# Mutating a helical minibinder against a DUF503 protein

The target was a DUF503 domain-containing protein from Proteinivoraceae, or possibly one domain of it. Its binding site spanned β-strands, the end of a helix and nearby loops, where glutamates lay among hydrophobic side chains.

Target sequence: MKILYIELTIHIFECDNLKRKRNIANSMAAKLKNKFNVSVAQKHDKLLNSFILGLAMVSTEYKLLIKHKEIILNFLEQLEYPIEIVEIHSEII

Starting minibinder, 91 residues: SAAETLAAHQREFARLKRAAEAATTLKELRKVQGQLMALLEKHRVLYKIVMAQLAREATPARKRTYDGLMGVFEGIRQTRQMVRRKIKALQ

Predicted starting complex, target first:
Amino acid sequence: MKILYIELTIHIFECDNLKRKRNIANSMAAKLKNKFNVSVAQKHDKLLNSFILGLAMVSTEYKLLIKHKEIILNFLEQLEYPIEIVEIHSEII
Amino acid sequence: SAAETLAAHQREFARLKRAAEAATTLKELRKVQGQLMALLEKHRVLYKIVMAQLAREATPARKRTYDGLMGVFEGIRQTRQMVRRKIKALQ
């Protein structure tokens, strides 16, 4: 049994309030859960314009996890939020 | 230095933005799309360095480097959106 973990640092352009940040983060998390069989968590700091998404996926097949990592990242890049992924950390445990 | 690396990324982005604006074929657009992704990956490495420096001490110079860094991120995002729209228009 293998687990894919992906941790993303997300920057939001032109974001000056915590409510907008949380709305974008919640919307992104919901889209991920709707599209993929993943667990999603958010970590917020005191910055108004960035947050961290953690994603986890379990599989019996290592190759499927490698494939889904790329699919998930491509999916996020195509979303129309004013965001950029500024840091990516991933591992298969 | 981080400031010198930022200047190099700014120059490469300016070149890629001009290439994206001039591109008219799928082959040209796919090429510049790959080059923007390669720059984005390098820029993320620079982001980690700049954030570590800011965490140690938030000097005015380090804040200016951060602002320049984020400007390149935003430019890459906008240019990649333009490239995707151009590719879609040719299909």
């Amino acid at each position: 049994m293998k687990i894919l973990y992906i941790e993303l640092t997300i920057h939001i352009f032109e974001c000056d309030n915590l409510k907008r940040k949380r709305n974008i983060a919640n919307s992104m998390a919901a889209k991920l859960k709707n599209k993929f069989n993943v667990s999603v968590a958010q970590k917020h700091d005191k910055l108004l314009n960035s947050f961290i998404l953690g994603l986890a996926m379990v599989s019996t097949e290592y190759k499927l996890l490698i494939k889904h990592k790329e699919i998930i990242l491509n999916f996020l890049e195509q979303l129309e939020y004013p965001i950029e992924i500024v840091e990516i950390h991933s591992e298969i445990i | 230095s981080a400031a010198e690396t930022l200047a190099a990324h700014q120059r490469e982005f300016a070149r890629l933005k001009r290439a994206a604006e001039a591109a008219t074929t799928l082959k040209e657009l796919r090429k510049v799309q790959g080059q923007l992704m390669a720059l984005l990956e390098k820029h993320r490495v620079l982001y980690k360095i700049v954030m570590a420096q800011l965490a140690r001490e938030a000097t005015p110079a380090r804040k200016r480097t951060y602002d320049g860094l984020m400007g390149v991120f935003e430019g890459i995002r906008q240019t990649r959106q333009m490239v995707r729209r151009k590719i879609k228009a040719l299909q």

The binder faced this site with its second and third helices. Each candidate was made from the parent, meaning the best design up to that point. All structures and effects on binding described here were computed, so they are plausible estimates rather than measurements.

## The rim near target Glu87 and Glu14

The first candidate, K48A in helix 2, was predicted to bind about as tightly as the starting design, which remained the parent. Binder Lys48 had rested against target Glu87, whereas alanine hardly reached it. That contact apparently contributed little.

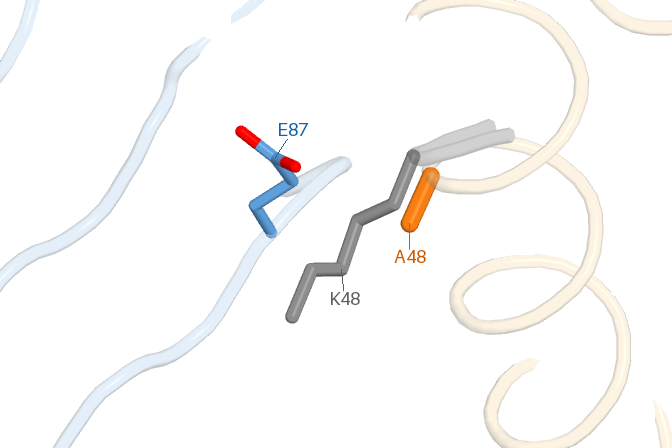
K48A beside target Glu87, with the old side chain in gray, the new one in orange and target residues in blue. Only one of the repeated predictions is pictured each time, with dashes for its possible hydrogen bonds; the text counts only contacts that most of the models share.

Combining M37F, K48A and E74K gave a predicted gain. In helix 3, binder Glu74 had lain against target Phe13, close to the like charge of target Glu14. Lysine kept the Phe13 contact and formed a salt bridge with Glu14. Binder Arg77 also gained a hydrogen bond to the backbone of target Leu79, while Phe37 in helix 2 lost methionine's faint contact with target Glu77.

Turning repulsion into attraction was the likeliest explanation, although E74K was never tested alone. This candidate became the parent, carrying all three mutations forward.

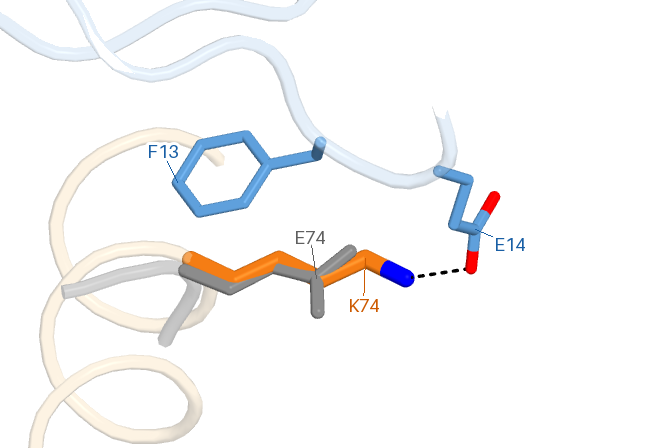
E74K with target Phe13 and Glu14.

## The strand around target Glu84, and the outlying surfaces

The candidate with R44M, F73V and Q81H was predicted to bind far more weakly. It could not be placed reliably on the target, so only the old contacts offered clues. Binder Arg44 had formed salt bridges with target Glu77 and Glu84, hydrogen-bonded to the Ile85 backbone and lain along Ile85, Val86 and Ile88. Binder Phe73 had covered target Phe13, Glu84 and Val86, while binder Gln81 only grazed a loop. Methionine lacks arginine's charge and valine is much smaller than phenylalanine, so either could have contributed.

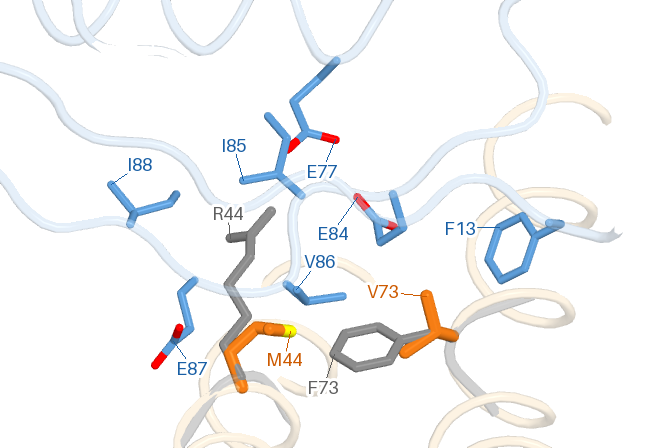
R44M and F73V laid onto the parent's pose, with target Phe13, Glu77 and Glu84 through Ile88.

R44H, Y47N and R77Y together produced a large predicted loss, again with no dependable placement. In the parent, binder Arg77 had paired with target Glu84 and hydrogen-bonded to the backbone of target Glu77, Leu79 and Ile83. Arginine can donate hydrogen bonds to several carbonyls at once, which tyrosine cannot. The binder also gave up Arg44 and the Tyr47 ring that lay over target Val86 and Glu87, so no single mutation could be blamed.

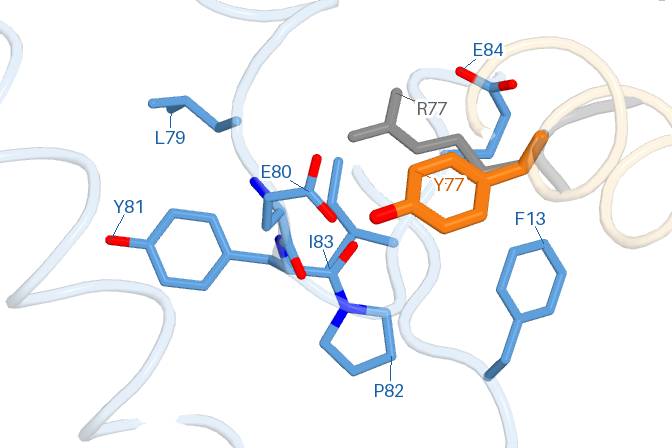
R77Y laid onto the parent's pose, with target Phe13 and Leu79 through Glu84.

E57A, in a binder loop, left the score essentially unchanged and was not kept. Neither glutamate nor alanine made lasting contact with the target.

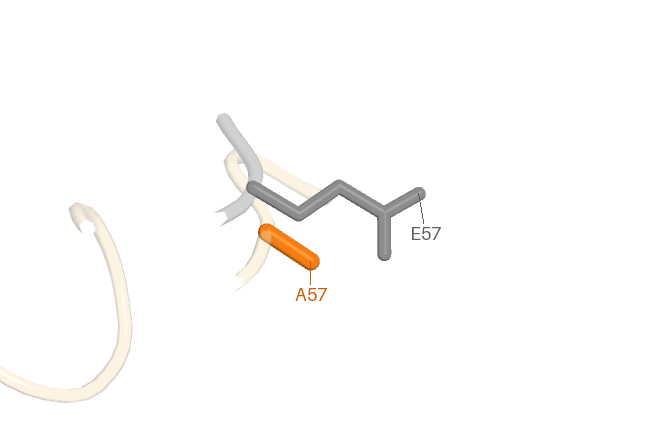
E57A, with no target residue near enough to draw.

A candidate carrying Y47E, K74E and R84K was far inferior by the score, and its binding geometry was uncertain. Binder Tyr47 had touched target Glu87, and binder Lys74 had paired with target Glu14, so both new glutamates plausibly met repulsion. Binder Arg84 had hydrogen-bonded to the backbone of target Glu77 and leaned on Gln78, contacts that lysine might not reproduce.

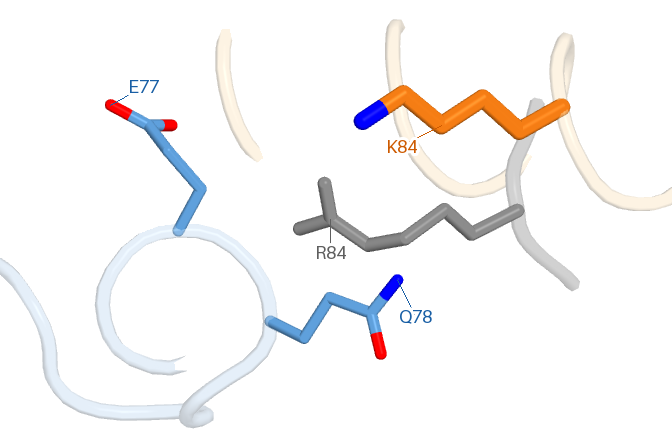
R84K with target Glu77 and Gln78.

Q35E in helix 2 brought neither a predicted gain nor a loss, and the parent stayed. Neither residue engaged the target, which probably explained why an added negative charge was tolerated here.

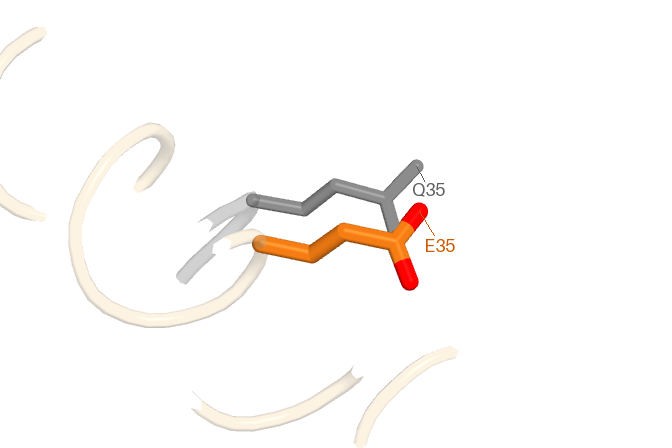
Q35E, with no target residue within drawing range.

With A8E in helix 1, predicted binding was also about the same. This position stayed clear of the target before and after, and the mutation was not carried forward.

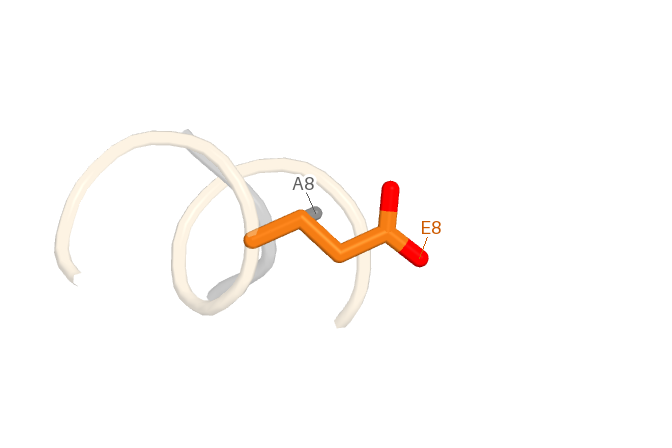
A8E, with no target residue close enough to show.

## The patch at target His11 and Phe13

M70D in helix 3 caused a large predicted loss. Binder Met70 had rested on target His11, and aspartate kept that contact and even added a hydrogen bond to it. The contacts alone therefore did not explain the result. Possibly the new bond could not repay the cost of stripping water from a carboxylate near an acidic surface.

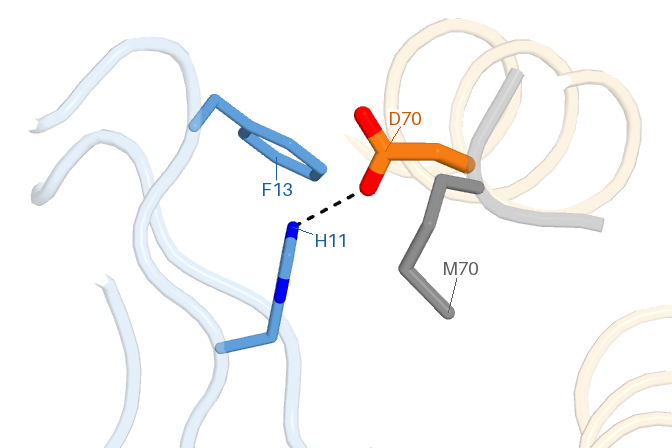
M70D with target His11 and Phe13.

The combination of H9F, V32L and K74Y was predicted to bind more weakly. Binder Tyr74 still lay against target Phe13, but the salt bridge to Glu14 was gone. That suggested the charge mattered, although binder positions 9 and 32, both out of steady contact with the target, could have acted through the fold.

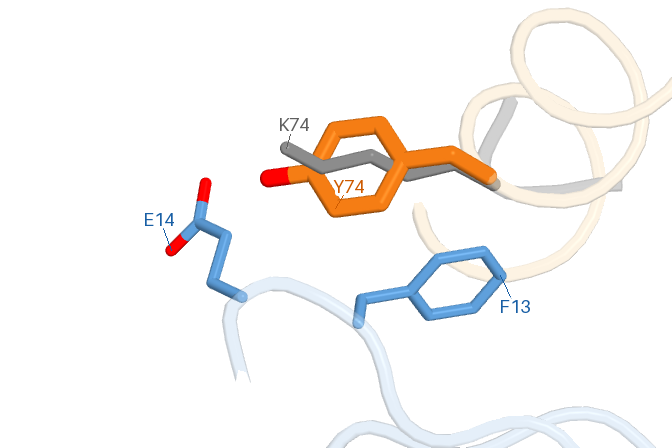
K74Y with target Phe13 and Glu14.

## The acidic pair, target Glu77 and Glu84

M70F, R77W and R80Q made a candidate that was far inferior by the score. Binder Phe70 still touched target His11. Binder Trp77 settled against target Phe13, Tyr81 and Pro82 and bonded to the Tyr81 backbone, but lost arginine's backbone bonds and its salt bridge to Glu84. Binder Gln80 gave up the salt bridge to target Glu77, and binder Arg84 slipped off target Gln78. New aromatic packing seemingly could not replace this polar network.

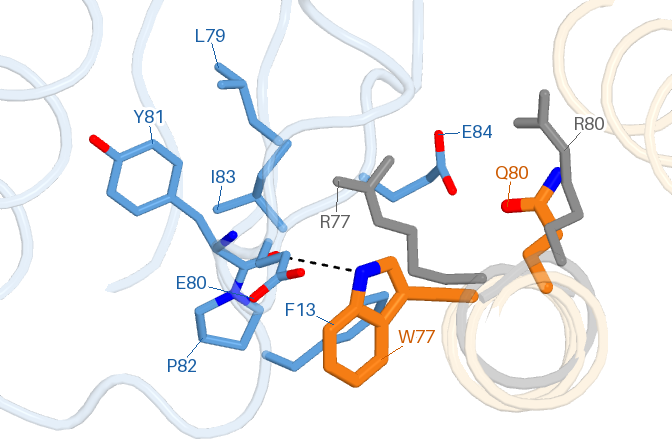
R77W and R80Q with target Phe13 and Leu79 through Glu84.

R44K, R80H and R84Y led to a large predicted loss, with no trustworthy model of the complex. All three binder arginines had engaged target Glu77, through its side chain or its backbone. Lysine preserved the charge at position 44, but that was not enough in this combination.

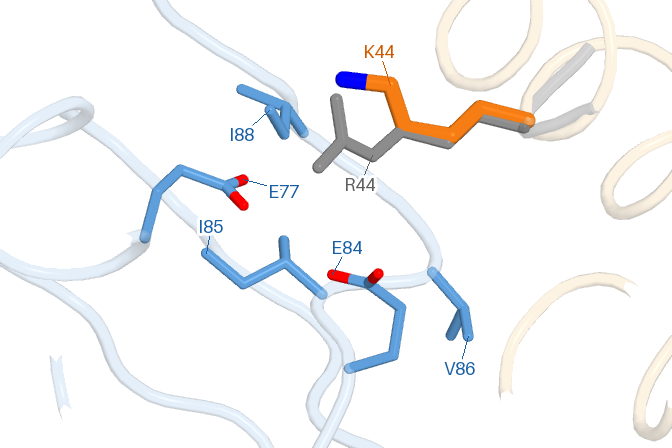
R44K laid onto the parent's pose, with target Glu77, Glu84, Ile85, Val86 and Ile88.

The candidate with R44A, M70Y and Q81W was predicted to bind much more weakly and also lacked a reliable placement. Alanine could supply neither the salt bridges of binder Arg44 nor its bond to the target Ile85 backbone. Every candidate that replaced Arg44 fared this badly, but each carried other mutations, here bulky rings near target His11 and the loop around Glu80.

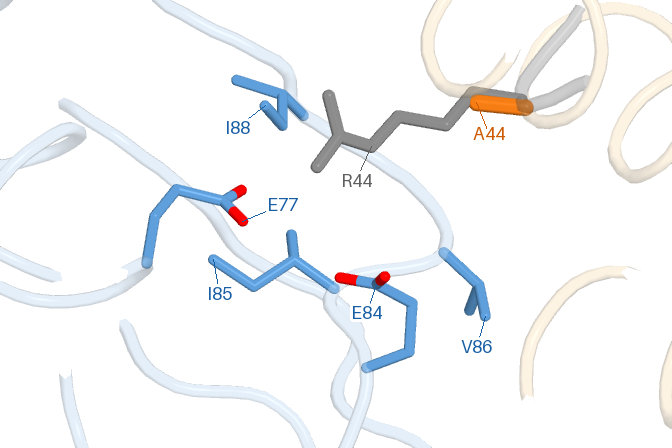
R44A laid onto the parent's pose, with target Glu77, Glu84, Ile85, Val86 and Ile88.

L40K, A48D and K74N together were inferior by the score. Binder Leu40 in helix 2 had simply touched target Glu84, and lysine added salt bridges to Glu77 and Glu84. However, binder Asp48 put a like charge beside target Glu87, and binder Asn74 lost the pairing with target Glu14. Binder Arg77 also traded its backbone hydrogen bonds for contact with target Phe13 and Pro82. These costs appeared to outweigh any benefit from the new bridges.

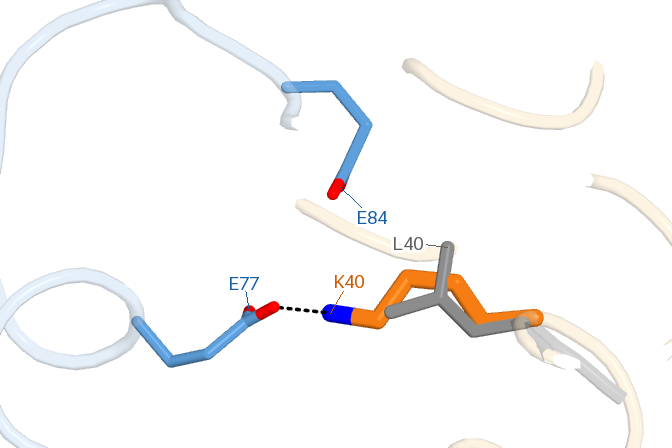
L40K with target Glu77 and Glu84.

For L40M, Y47H and R77F, the result was a large predicted loss. Binder Met40 only brushed target Glu77 and Glu84, while binder His47 kept tyrosine's contacts and added a hydrogen bond to target Glu87. Binder Phe77 lay against target Phe13 and Pro82, with none of arginine's polar bonds. Their absence was a likely contributor, and a new salt bridge from binder Arg80 to target Glu84 did not rescue the candidate.

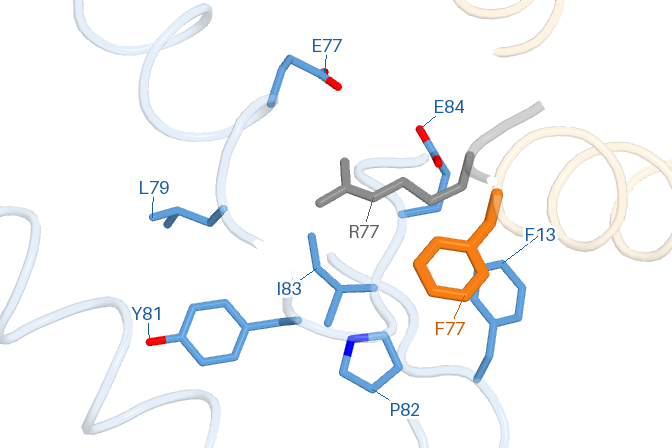
R77F with target residues including Phe13, Glu77, Pro82 and Glu84.

R80K alone scored about level with the parent and was not adopted. Binder Lys80 kept the salt bridge to target Glu77 and added one to Glu84, while binder Arg77 lost its bond to the target Glu77 backbone. Either positive side chain seemed to serve at position 80.

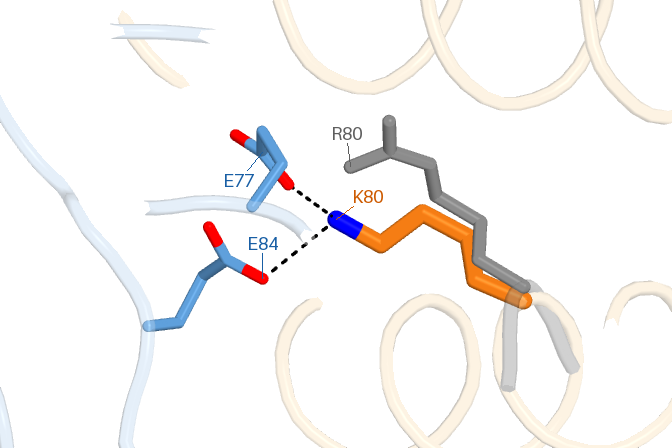
R80K with target Glu77 and Glu84.

A candidate combining L40R, K74F and R77Y was predicted to bind more weakly. Binder Arg40 formed salt bridges with target Glu77 and Glu84. Both new rings touched target Phe13, but the binder lost the Lys74 salt bridge and the Arg77 network. The decline was smaller than in other candidates that replaced Arg77, perhaps because Arg40 partly compensated, though the accompanying mutations also differed.

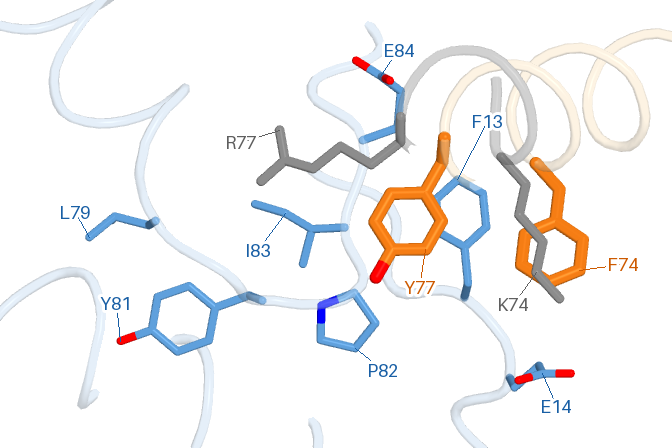
R77Y and K74F with target residues including Phe13, Glu14, Pro82 and Glu84.

## Along binder helices 2 and 3

Y47L in helix 2 was far inferior by the score. Binder Tyr47 had spanned target Val86 and Glu87, whereas leucine reached only Val86. This single mutation isolated the position's importance, and suggested that a broad, flat ring covered the strand better than a branched hydrophobic side chain.

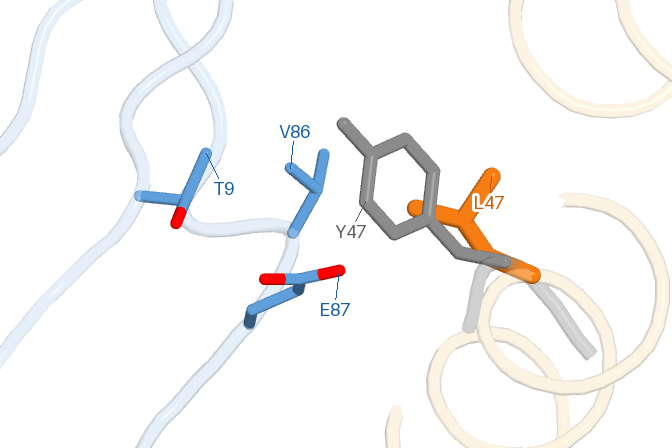
Y47L with target Thr9, Val86 and Glu87.

I76N in helix 3 was predicted to bind more tightly, and this candidate became the parent. Neither isoleucine nor asparagine made steady contact with the target, but other binder residues shifted. Phe37 came to rest on target Glu77, Arg77 gained a hydrogen bond to the backbone of target Leu76, and Arg80 added a salt bridge to target Glu84. Binder Arg44 lost its bridge to target Glu77. The benefit was presumably indirect, perhaps a small change in how the helices sat, and the contacts did not reveal its cause.

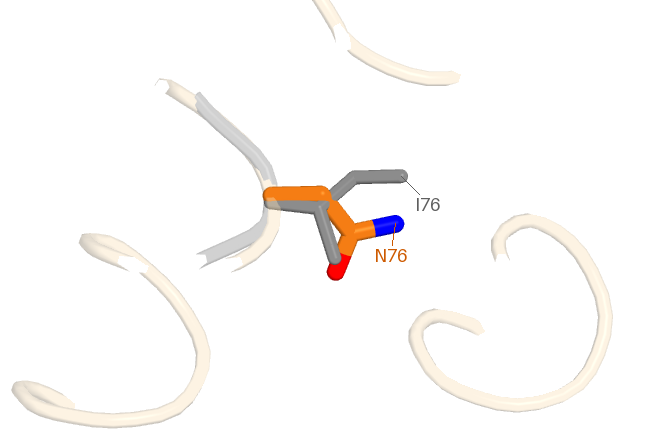
I76N, with no target residue near enough to draw.

## The interface as a whole

The best design carried M37F, K48A, E74K and I76N. It was predicted to bind far more tightly than the starting design, and its interface was modelled with confidence.

Final sequence: SAAETLAAHQREFARLKRAAEAATTLKELRKVQGQLFALLEKHRVLYAIVMAQLAREATPARKRTYDGLMGVFKGNRQTRQMVRRKIKALQ

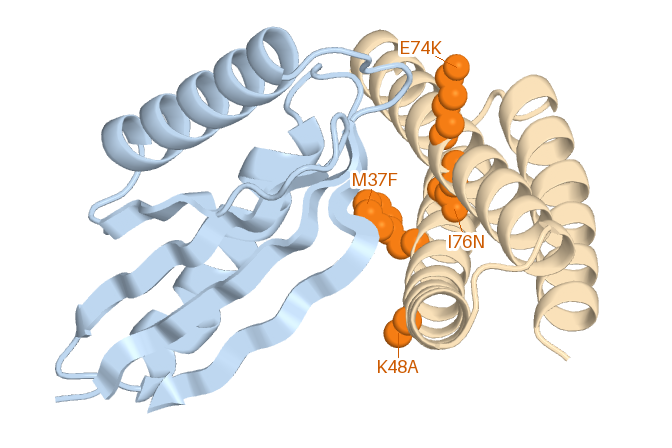
The final complex, with the target in pale blue, the binder in pale orange and side chains that differ from the start as orange spheres.

The predictions favored a binder that met this acidic site with well-placed positive charges. Arginine suited binder positions 44 and 77, where it both paired with target Glu84 and hydrogen-bonded to the target backbone, and position 84, where it engaged target Glu77, Gln78 and Glu80. Lysine suited position 74, opposite target Glu14. The evidence for these four came from combined mutations, whereas a single mutation showed that position 80 accepted lysine as well as arginine.

Around those charges, the predictions favored binder Tyr47 across target Val86 and Glu87, and methionine over aspartate at position 70, against target His11. Binder Phe37, Leu40 and Phe73 supplied further packing, though their individual contributions were not isolated. Away from direct contact, asparagine was preferred to isoleucine at position 76.

The predictions argued against acidic side chains facing the target's glutamates or His11, smaller replacements for Tyr47, and aromatic rings in place of binder Lys74 or Arg77. A new hydrogen bond or salt bridge was no assurance of a predicted gain when established contacts were given up along with it.